The starting design was a 79-residue minibinder that lay against a PIN domain-containing protein from unclassified Acidobacteriota, pairing one of its strands with a strand of the target.

Target sequence: MADASGGARGGNLCHEIYGLAAISLWEVAKKVRLEKLLLPKDLPGWFADALAPTIEVLPMTAQVVTDAMRLPEFPNRDPADELIVASARVHKLILVTTDAKLKDYHHARVHYFKPALRAKRT

Starting design: MPRYSGQAIITPDDPEPVVFAPEDFSEAELDEVSDAINAAYEEALDADDASGVTDEGVRWFKAKDENGDTAVILFLPPQ

The two are predicted to dock like this:
């Protein structure tokens, strides 16, 4: 049985799936600072709303940072991508991504998918 | 229980979701993750609300990009 509410999420207890890479929060903040992303409220308030107590942020440990600097044959020079891939490698997770440059990166577990294509405001 | 978690920033020009899934997920389970991401994006674009949660548990937040077009930020917390 999945749970008391009748299986809202399927009761799989085999693995712990945690977190978002800490660098992802930096990416949001950076885009806001660069005016590439406009949020409906100030950044601290927005994070407080978005990160509710149930979200765990994976820290940028020395292990993650070291792995990021040693990624073999990494296809781009984006530090955020390096830290994200390293976080997945260190924590033995599959990275689910729309970044086509990572599609064939064989030194990490990557699941590539095409994002939904929706015409801008129709 | 938790199946996946992560954050995605989806803009018209640069959707780069960052979601982690367990190493033993099958292709079908990984497709469920990607389908949930795409479904949340579509729901957010159709909604009048500034934020919401899909039936799959994906939290979405609308923003604007530099061109004034809708951008969507997704949080896939443990279910």
């Amino acid at each position: 049985m999945a749970d008391a509410s009748g299986g809202a999420r399927g009761g799989n207890l085999c693995h712990e799936i945690y977190g978002l890479a800490a660098i992802s929060l930096w990416e949001v903040a950076k885009k806001v600072r660069l005016e590439k992303l406009l949020l409906p409220k100030d950044l601290p308030g927005w994070f407080a709303d978005a990160l509710a107590p149930t979200i765990e942020v994976l820290p940028m440990t020395a292990q993650v940072v070291t792995d990021a600097m040693r990624l073999p044959e990494f296809p781009n020079r984006d530090p955020a991508d390096e830290l994200i891939v390293a976080s997945a490698r260190v924590h033995k997770l599959i990275l689910v991504t729309t970044d086509a440059k990572l599609k064939d990166y064989h030194h990490a577990r990557v699941h590539y998918f095409k994002p939904a294509l929706r015409a801008k405001r129709t | 229980m938790p199946r996946y978690s992560g954050q995605a920033i989806i803009t018209p020009d640069d959707p780069e979701p960052v979601v982690f899934a367990p190493e033993d997920f099958s292709e079908a389970e990984l497709d469920e993750v990607s389908d949930a991401i795409n479904a949340a994006y579509e729901e957010a674009l159709d909604a009048d609300d500034a934020s919401g949660v899909t039936d799959e548990g994906v939290r979405w937040f609308k923003a604007k990009d530099e061109n004034g077009d809708t951008a969507v930020i997704l949080f896939l917390p443990p279910q």

The binder's second strand made backbone hydrogen bonds to target Ile94 and Val96, and its Phe20 sat among hydrophobic target side chains. Its first helix ran past target His111, Phe113 and Arg118, while its fourth and fifth strands covered target Leu37, Leu39 and Trp46. All structures, and all verdicts on whether binding rose, fell or held, came from computation rather than measurement. Each design was built on the best so far, the incumbent, and compared with it. Changed residues always belong to the binder.

The first design was Pro15Lys + Ala71Lys. Pro15, in the second strand, lay against target Pro115 and hydrogen-bonded through its backbone to target Thr98, while Ala71, in the fifth, grazed target Leu37. The pair was predicted to be tolerated, and the incumbent stayed. Lys15 gave up both contacts and Lys71 settled against Leu37, so loss and gain may have cancelled.

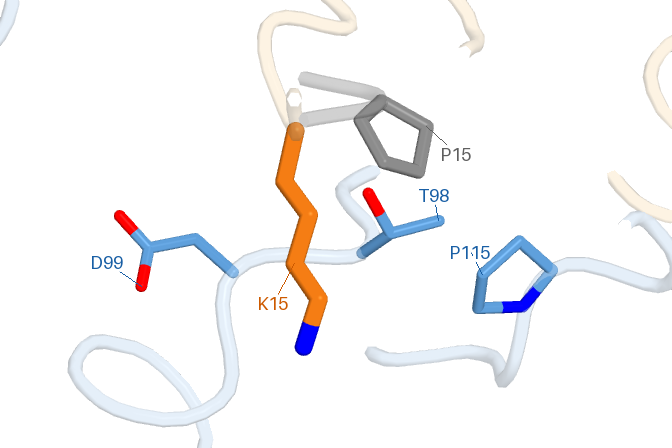
Pro15Lys near target Thr98, Asp99 and Pro115, with the old side chain gray, the new one orange and target residues blue. The close-ups each come from a single predicted structure, whose polar contacts are dashed; the text counts only contacts that most of the models share.

Val33Tyr enlarged a first-helix residue that rested on target Val96. The design ranked worse and was dropped. Tyrosine still touched Val96 but found no new partner, and binder Glu42 lost its salt bridge to target Arg118. The ring may have been too bulky for this seat.

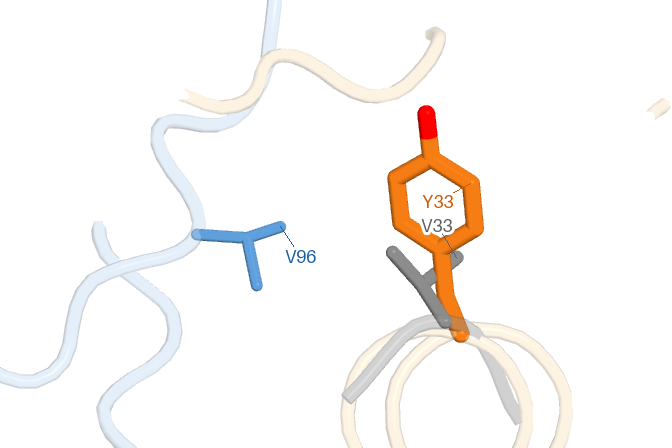
Val33Tyr beside target Val96.

Asp13Glu + Leu30Met altered a loop residue with no stable target contact and a helix residue lying against target Ile94 and His111. This combination came out behind in the prediction. Glu13 remained free and Met30 kept the same neighbours, so the contacts offered no explanation.

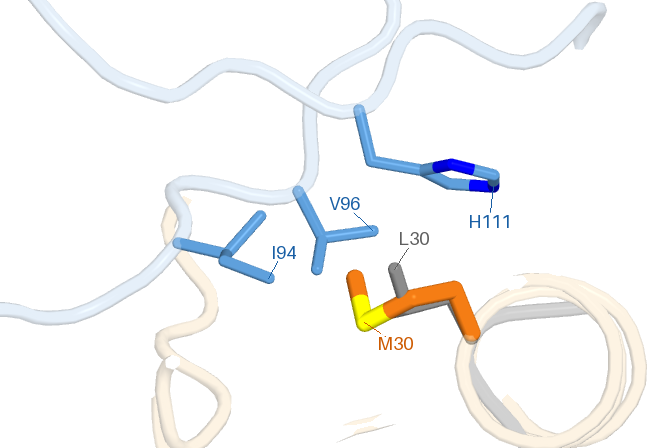
Leu30Met with target Ile94, Val96 and His111.

Glu66Tyr replaced a loop residue that formed a salt bridge with target Lys36. Predicted binding was essentially unchanged, and the glutamate was kept. Tyrosine leaned on target Glu35 instead, suggesting that the salt bridge contributed little or that the new contact made up for it.

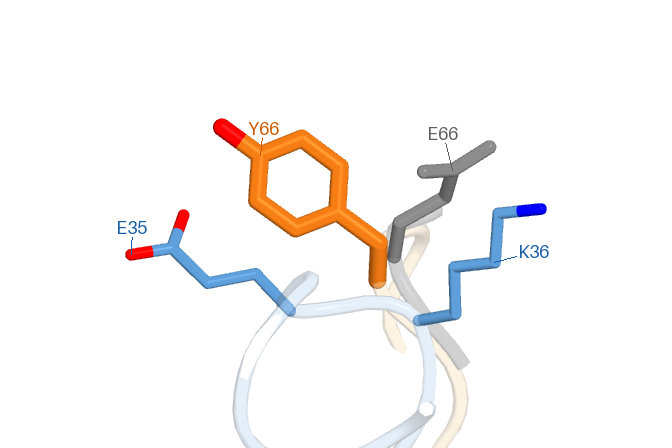
Glu66Tyr near target Glu35 and Lys36.

Ser5Ala removed a hydroxyl from the first strand, where serine touched target Gly19 and hydrogen-bonded to its backbone. The change was predicted to be advantageous, and this design became the incumbent. Alanine stayed against Gly19 without the bond. A methyl group may suit this close approach because it costs less to strip of water, and the hydrogen bond may not have repaid that cost.

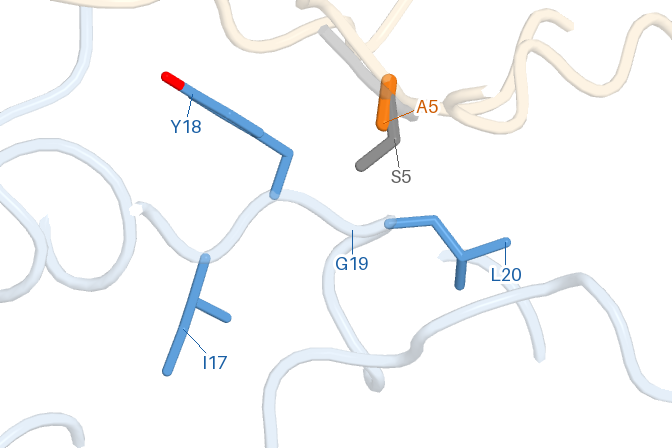
Ser5Ala alongside target Ile17, Tyr18, Gly19 and Leu20.

Glu16Arg reversed a charge in the second strand. The glutamate formed a salt bridge with target Lys31 but also lay close to the like charge of target Glu27. The reversal was predicted to boost binding and was carried forward. Arginine made salt bridges to target Glu27 and Asp81, while binder Asp14 took over the pairing with Lys31. Turning repulsion into attraction at this acidic patch was the likely source of the gain.

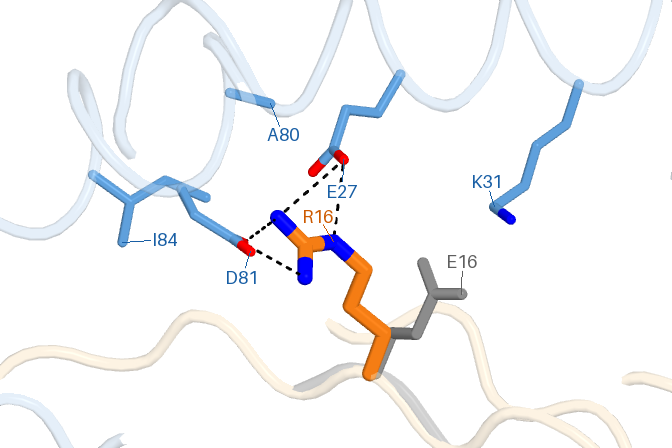
Glu16Arg among target Glu27, Lys31, Ala80, Asp81 and Ile84.

Pro12Val changed a loop residue that only brushed target Leu117 and Arg118. The design ranked level with the incumbent and was not adopted. Valine made no lasting target contact, as might be expected at the margin of an interface.

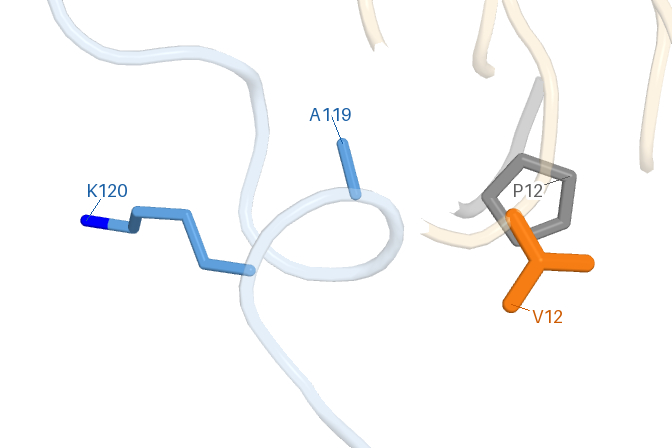
Pro12Val near target Ala119 and Lys120.

Gly6Met + Arg16Ser added a side chain to the first strand, where glycine skimmed target Gly19 and Leu20, and removed the arginine paired with target Glu27 and Asp81. The prediction put this design far behind. Met6 pressed against Gly19 and Leu20, Ser16 contacted target Thr98 and Asp99 without replacing the salt bridges, and binder Gln7 and Ile9 lost contacts. Crowding, lost charge pairing or both could have been responsible.

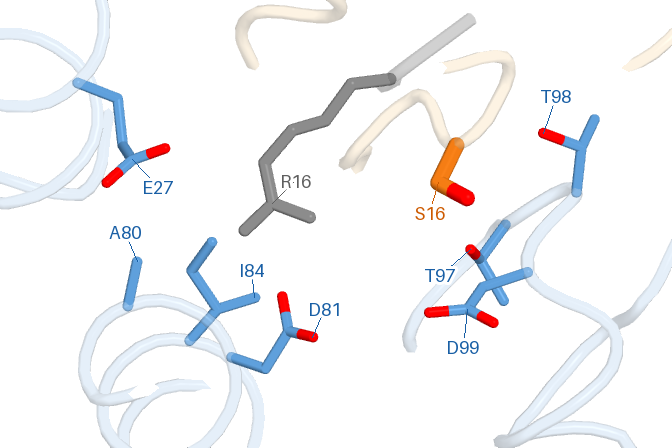
Arg16Ser with target Glu27, Ala80, Asp81, Ile84, Thr97, Thr98 and Asp99.

Leu30Met was then made alone, at the helix position facing target Ile94 and His111. It was predicted to diminish binding. Methionine again kept both neighbours, but binder Asp31 lost its hydrogen bond to His111. The branched, less flexible leucine probably fitted better, and this change could have accounted for the earlier result with Asp13Glu.

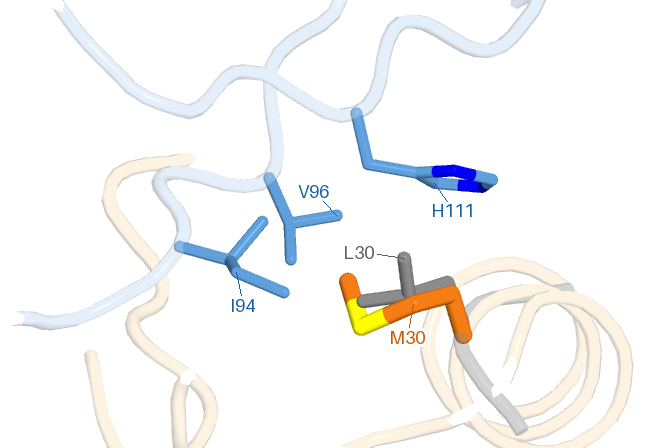
Leu30Met against target Ile94, Val96 and His111.

Pro17Thr + Asn38Gln involved both the second strand and the first helix. Pro17 touched target Thr97, Thr98 and Phe113, while Asn38 touched target Phe113 and Ala116 and hydrogen-bonded to the latter's backbone. The design ranked better and became the incumbent. Thr17 added a backbone hydrogen bond to Thr98, plausibly because threonine has the amide hydrogen that proline lacks. Gln38 kept the bond to Ala116, and binder Tyr41 gained one to the backbone of target Arg118. Neither change was tested alone, so the credit could not be divided.

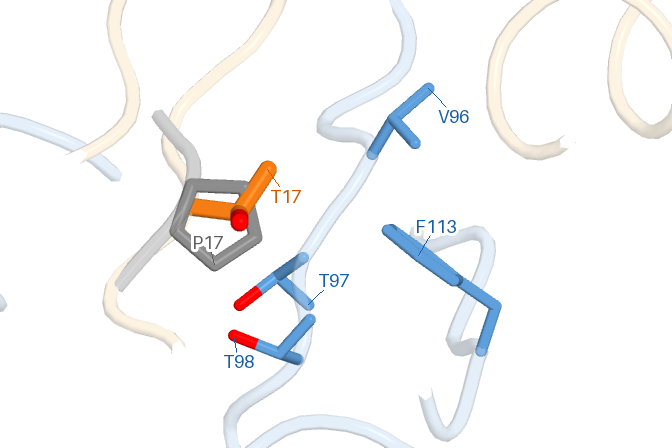
Pro17Thr beside target Val96, Thr97, Thr98 and Phe113.

Tyr41Trp exchanged the helix residue that lay on target Leu117 and hydrogen-bonded to the backbone of target Arg118. It was predicted to be damaging. Tryptophan made only glancing contact with the target from Pro115 to Arg118. Lacking the hydroxyl and differing in shape, it apparently could perform neither of tyrosine's roles.

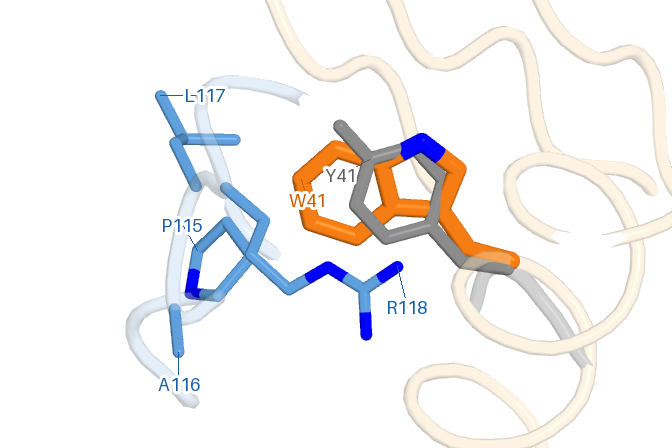
Tyr41Trp along target Pro115, Ala116, Leu117 and Arg118.

Arg16Gln + Val19Leu changed the partner of target Glu27 and Asp81 together with a strand residue whose backbone bonded to target Val96. The incumbent stayed ahead in the prediction. Leu19 kept that bond and added side-chain contact with Val96, whereas neutral Gln16 made no salt bridges. The missing charge was a plausible cause, although a cost from leucine could not be excluded.

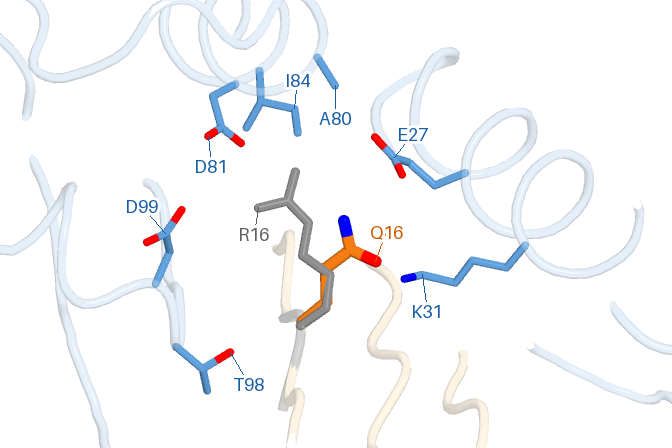
Arg16Gln near target Glu27, Lys31, Ala80, Asp81, Ile84, Thr98 and Asp99.

Gly6Met was next made by itself, where glycine lightly met target Leu20. Predicted binding fell sharply. Methionine gained no firm contact, while binder Ile9 lost target Glu27 and Val28, and binder Phe75 lost Leu20. There was probably no room for a long side chain here, so the earlier large loss with Arg16Ser need not have come from the serine.

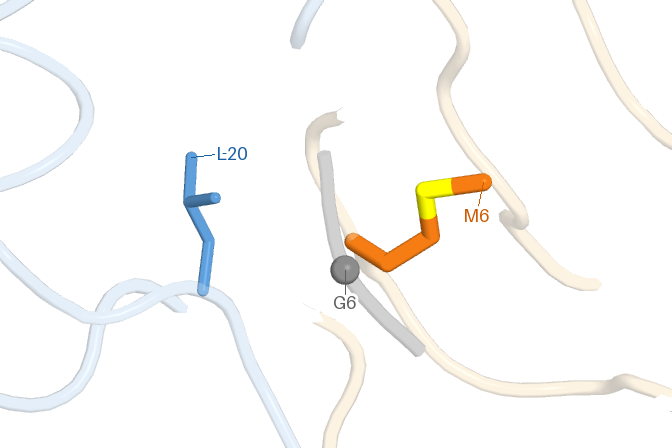
Gly6Met beside target Leu20.

Val19Pro placed a proline where the binder's backbone paired with target Val96. The design ranked far worse. The model retained a backbone hydrogen bond and showed proline touching Val96, so the contacts alone did not explain the loss. Proline cannot donate a backbone hydrogen bond and restricts the chain's geometry, which probably strained the paired strand.

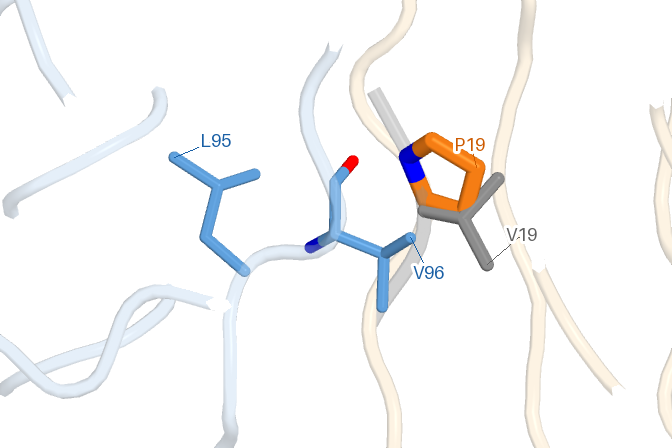
Val19Pro opposite target Leu95 and Val96.

Phe25Tyr + Asn67Ser changed two loop residues, the first just reaching target Ile94 and the second without a regular partner. The prediction was neutral, and neither was retained. Tyr25 and Ser67 were as little engaged as their predecessors, which probably explained the indifference.

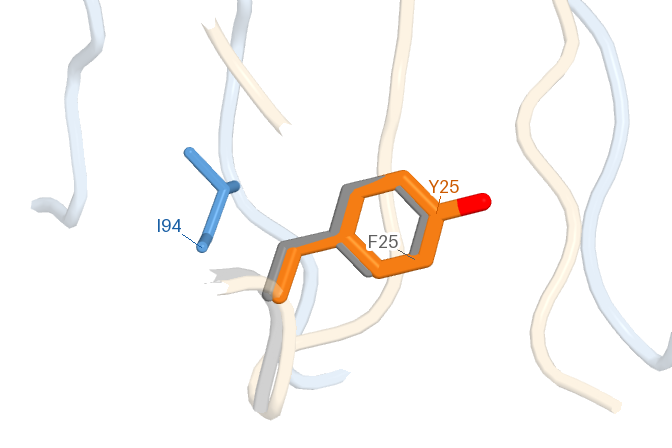
Phe25Tyr near target Ile94, in the design that also carried Asn67Ser.

Phe25Tyr was also examined separately, at the same faint contact with target Ile94. It was predicted to be tolerated, leaving the incumbent in place. The added hydroxyl found no partner on the target, and small contact shifts elsewhere seemed to matter little.

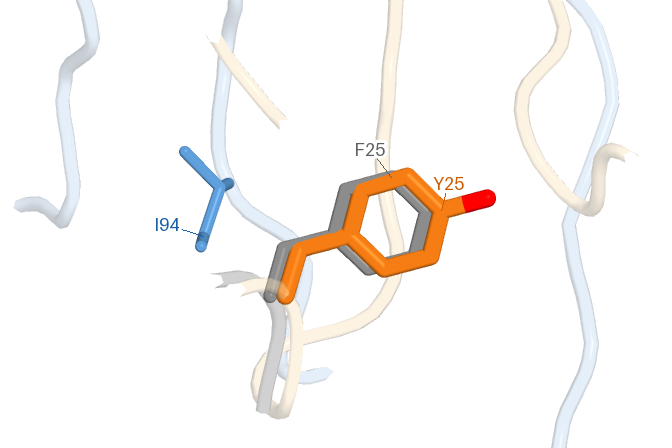
Phe25Tyr as a single change near target Ile94.

Lys64Met removed a charge from the fourth strand, where the backbone hydrogen-bonded to that of target Leu38. It came out even with the incumbent and was set aside. Methionine preserved the bond and added contact with Leu38, suggesting that the main chain did most of the work here.

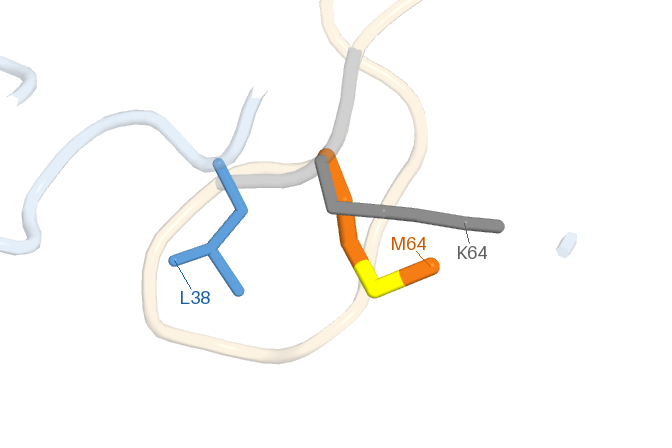
Lys64Met beside target Leu38.

Phe61Ser took an aromatic ring from the fourth strand, where it lay against target Trp46 and Ala50. The ranking hardly moved, and phenylalanine stayed. Serine still touched Trp46 but no longer Ala50. Binder Ile73 and Phe75 also covered this patch, which may have made the ring dispensable.

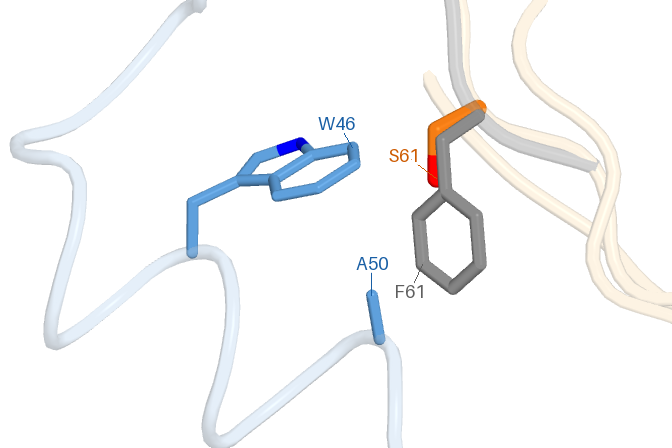
Phe61Ser with target Trp46 and Ala50.

Phe20Gly + Ala63Met removed the ring enclosed by target Ala21, Leu58, Ile84, Ala88, Leu93 and Leu95, and lengthened a fourth-strand residue touching target Leu39. The pair was predicted to be severely damaging. Gly20 scarcely reached target Leu93 and Ile94, while Met63 spread across target Leu37, Leu38 and Leu39. Emptying the hydrophobic pocket was the likeliest cause, though the two changes were not separated.

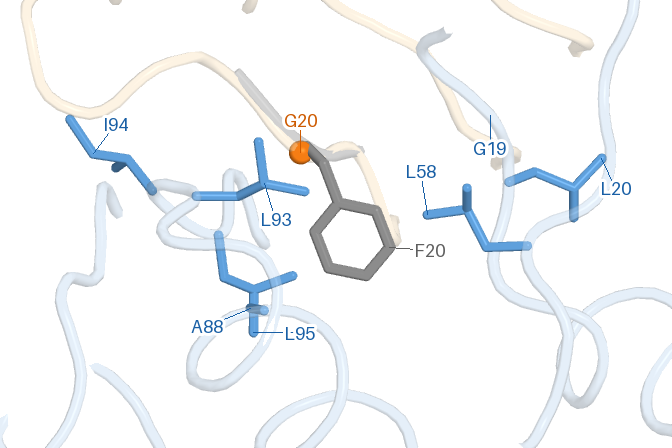
Phe20Gly amid target Gly19, Leu20, Leu58, Ala88, Leu93, Ile94 and Leu95.

The best design overall therefore carried Ser5Ala + Glu16Arg + Pro17Thr + Asn38Gln. It ranked far better than the start, and its interface was predicted with confidence.

Final design: MPRYAGQAIITPDDPRTVVFAPEDFSEAELDEVSDAIQAAYEEALDADDASGVTDEGVRWFKAKDENGDTAVILFLPPQ

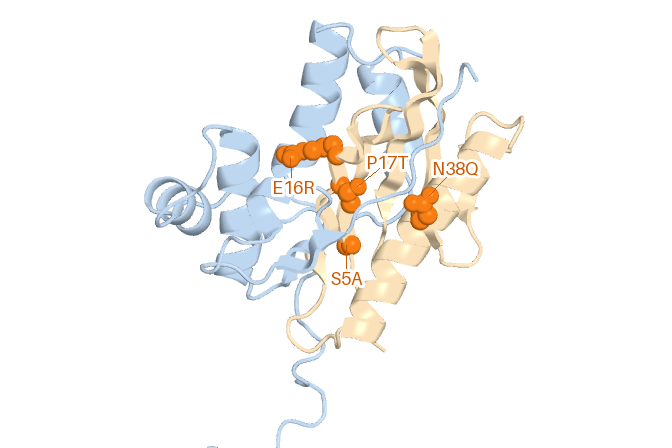
The whole final complex, with the target pale blue, the binder pale orange and side chains that differ from the start as orange spheres.

Taken together, the predictions favored a binder whose second strand paired with target Ile94 to Thr98, with valine rather than proline at position 19 and a large hydrophobic side chain, Phe20, filling the adjacent pocket, although that ring was removed only alongside another change. They favored a positive charge at position 16, facing target Glu27 and Asp81, and Thr17 with Gln38 as a pair. Where the first strand passed target Gly19 and Leu20, small residues were preferred, alanine at position 5 and glycine at position 6. Along the helix, the preference was for Leu30 and Val33 against the target's strands, and for Tyr41, which could both touch target Leu117 and hydrogen-bond to the backbone of Arg118.

Binder positions 12, 25, 61, 64 and 66 accepted the substitutions tried without predicted gain or loss. What the predictions argued against was a long side chain at position 6, an acid at 16, proline at 19, an empty pocket at 20, and longer or bulkier replacements at 30, 33 and 41.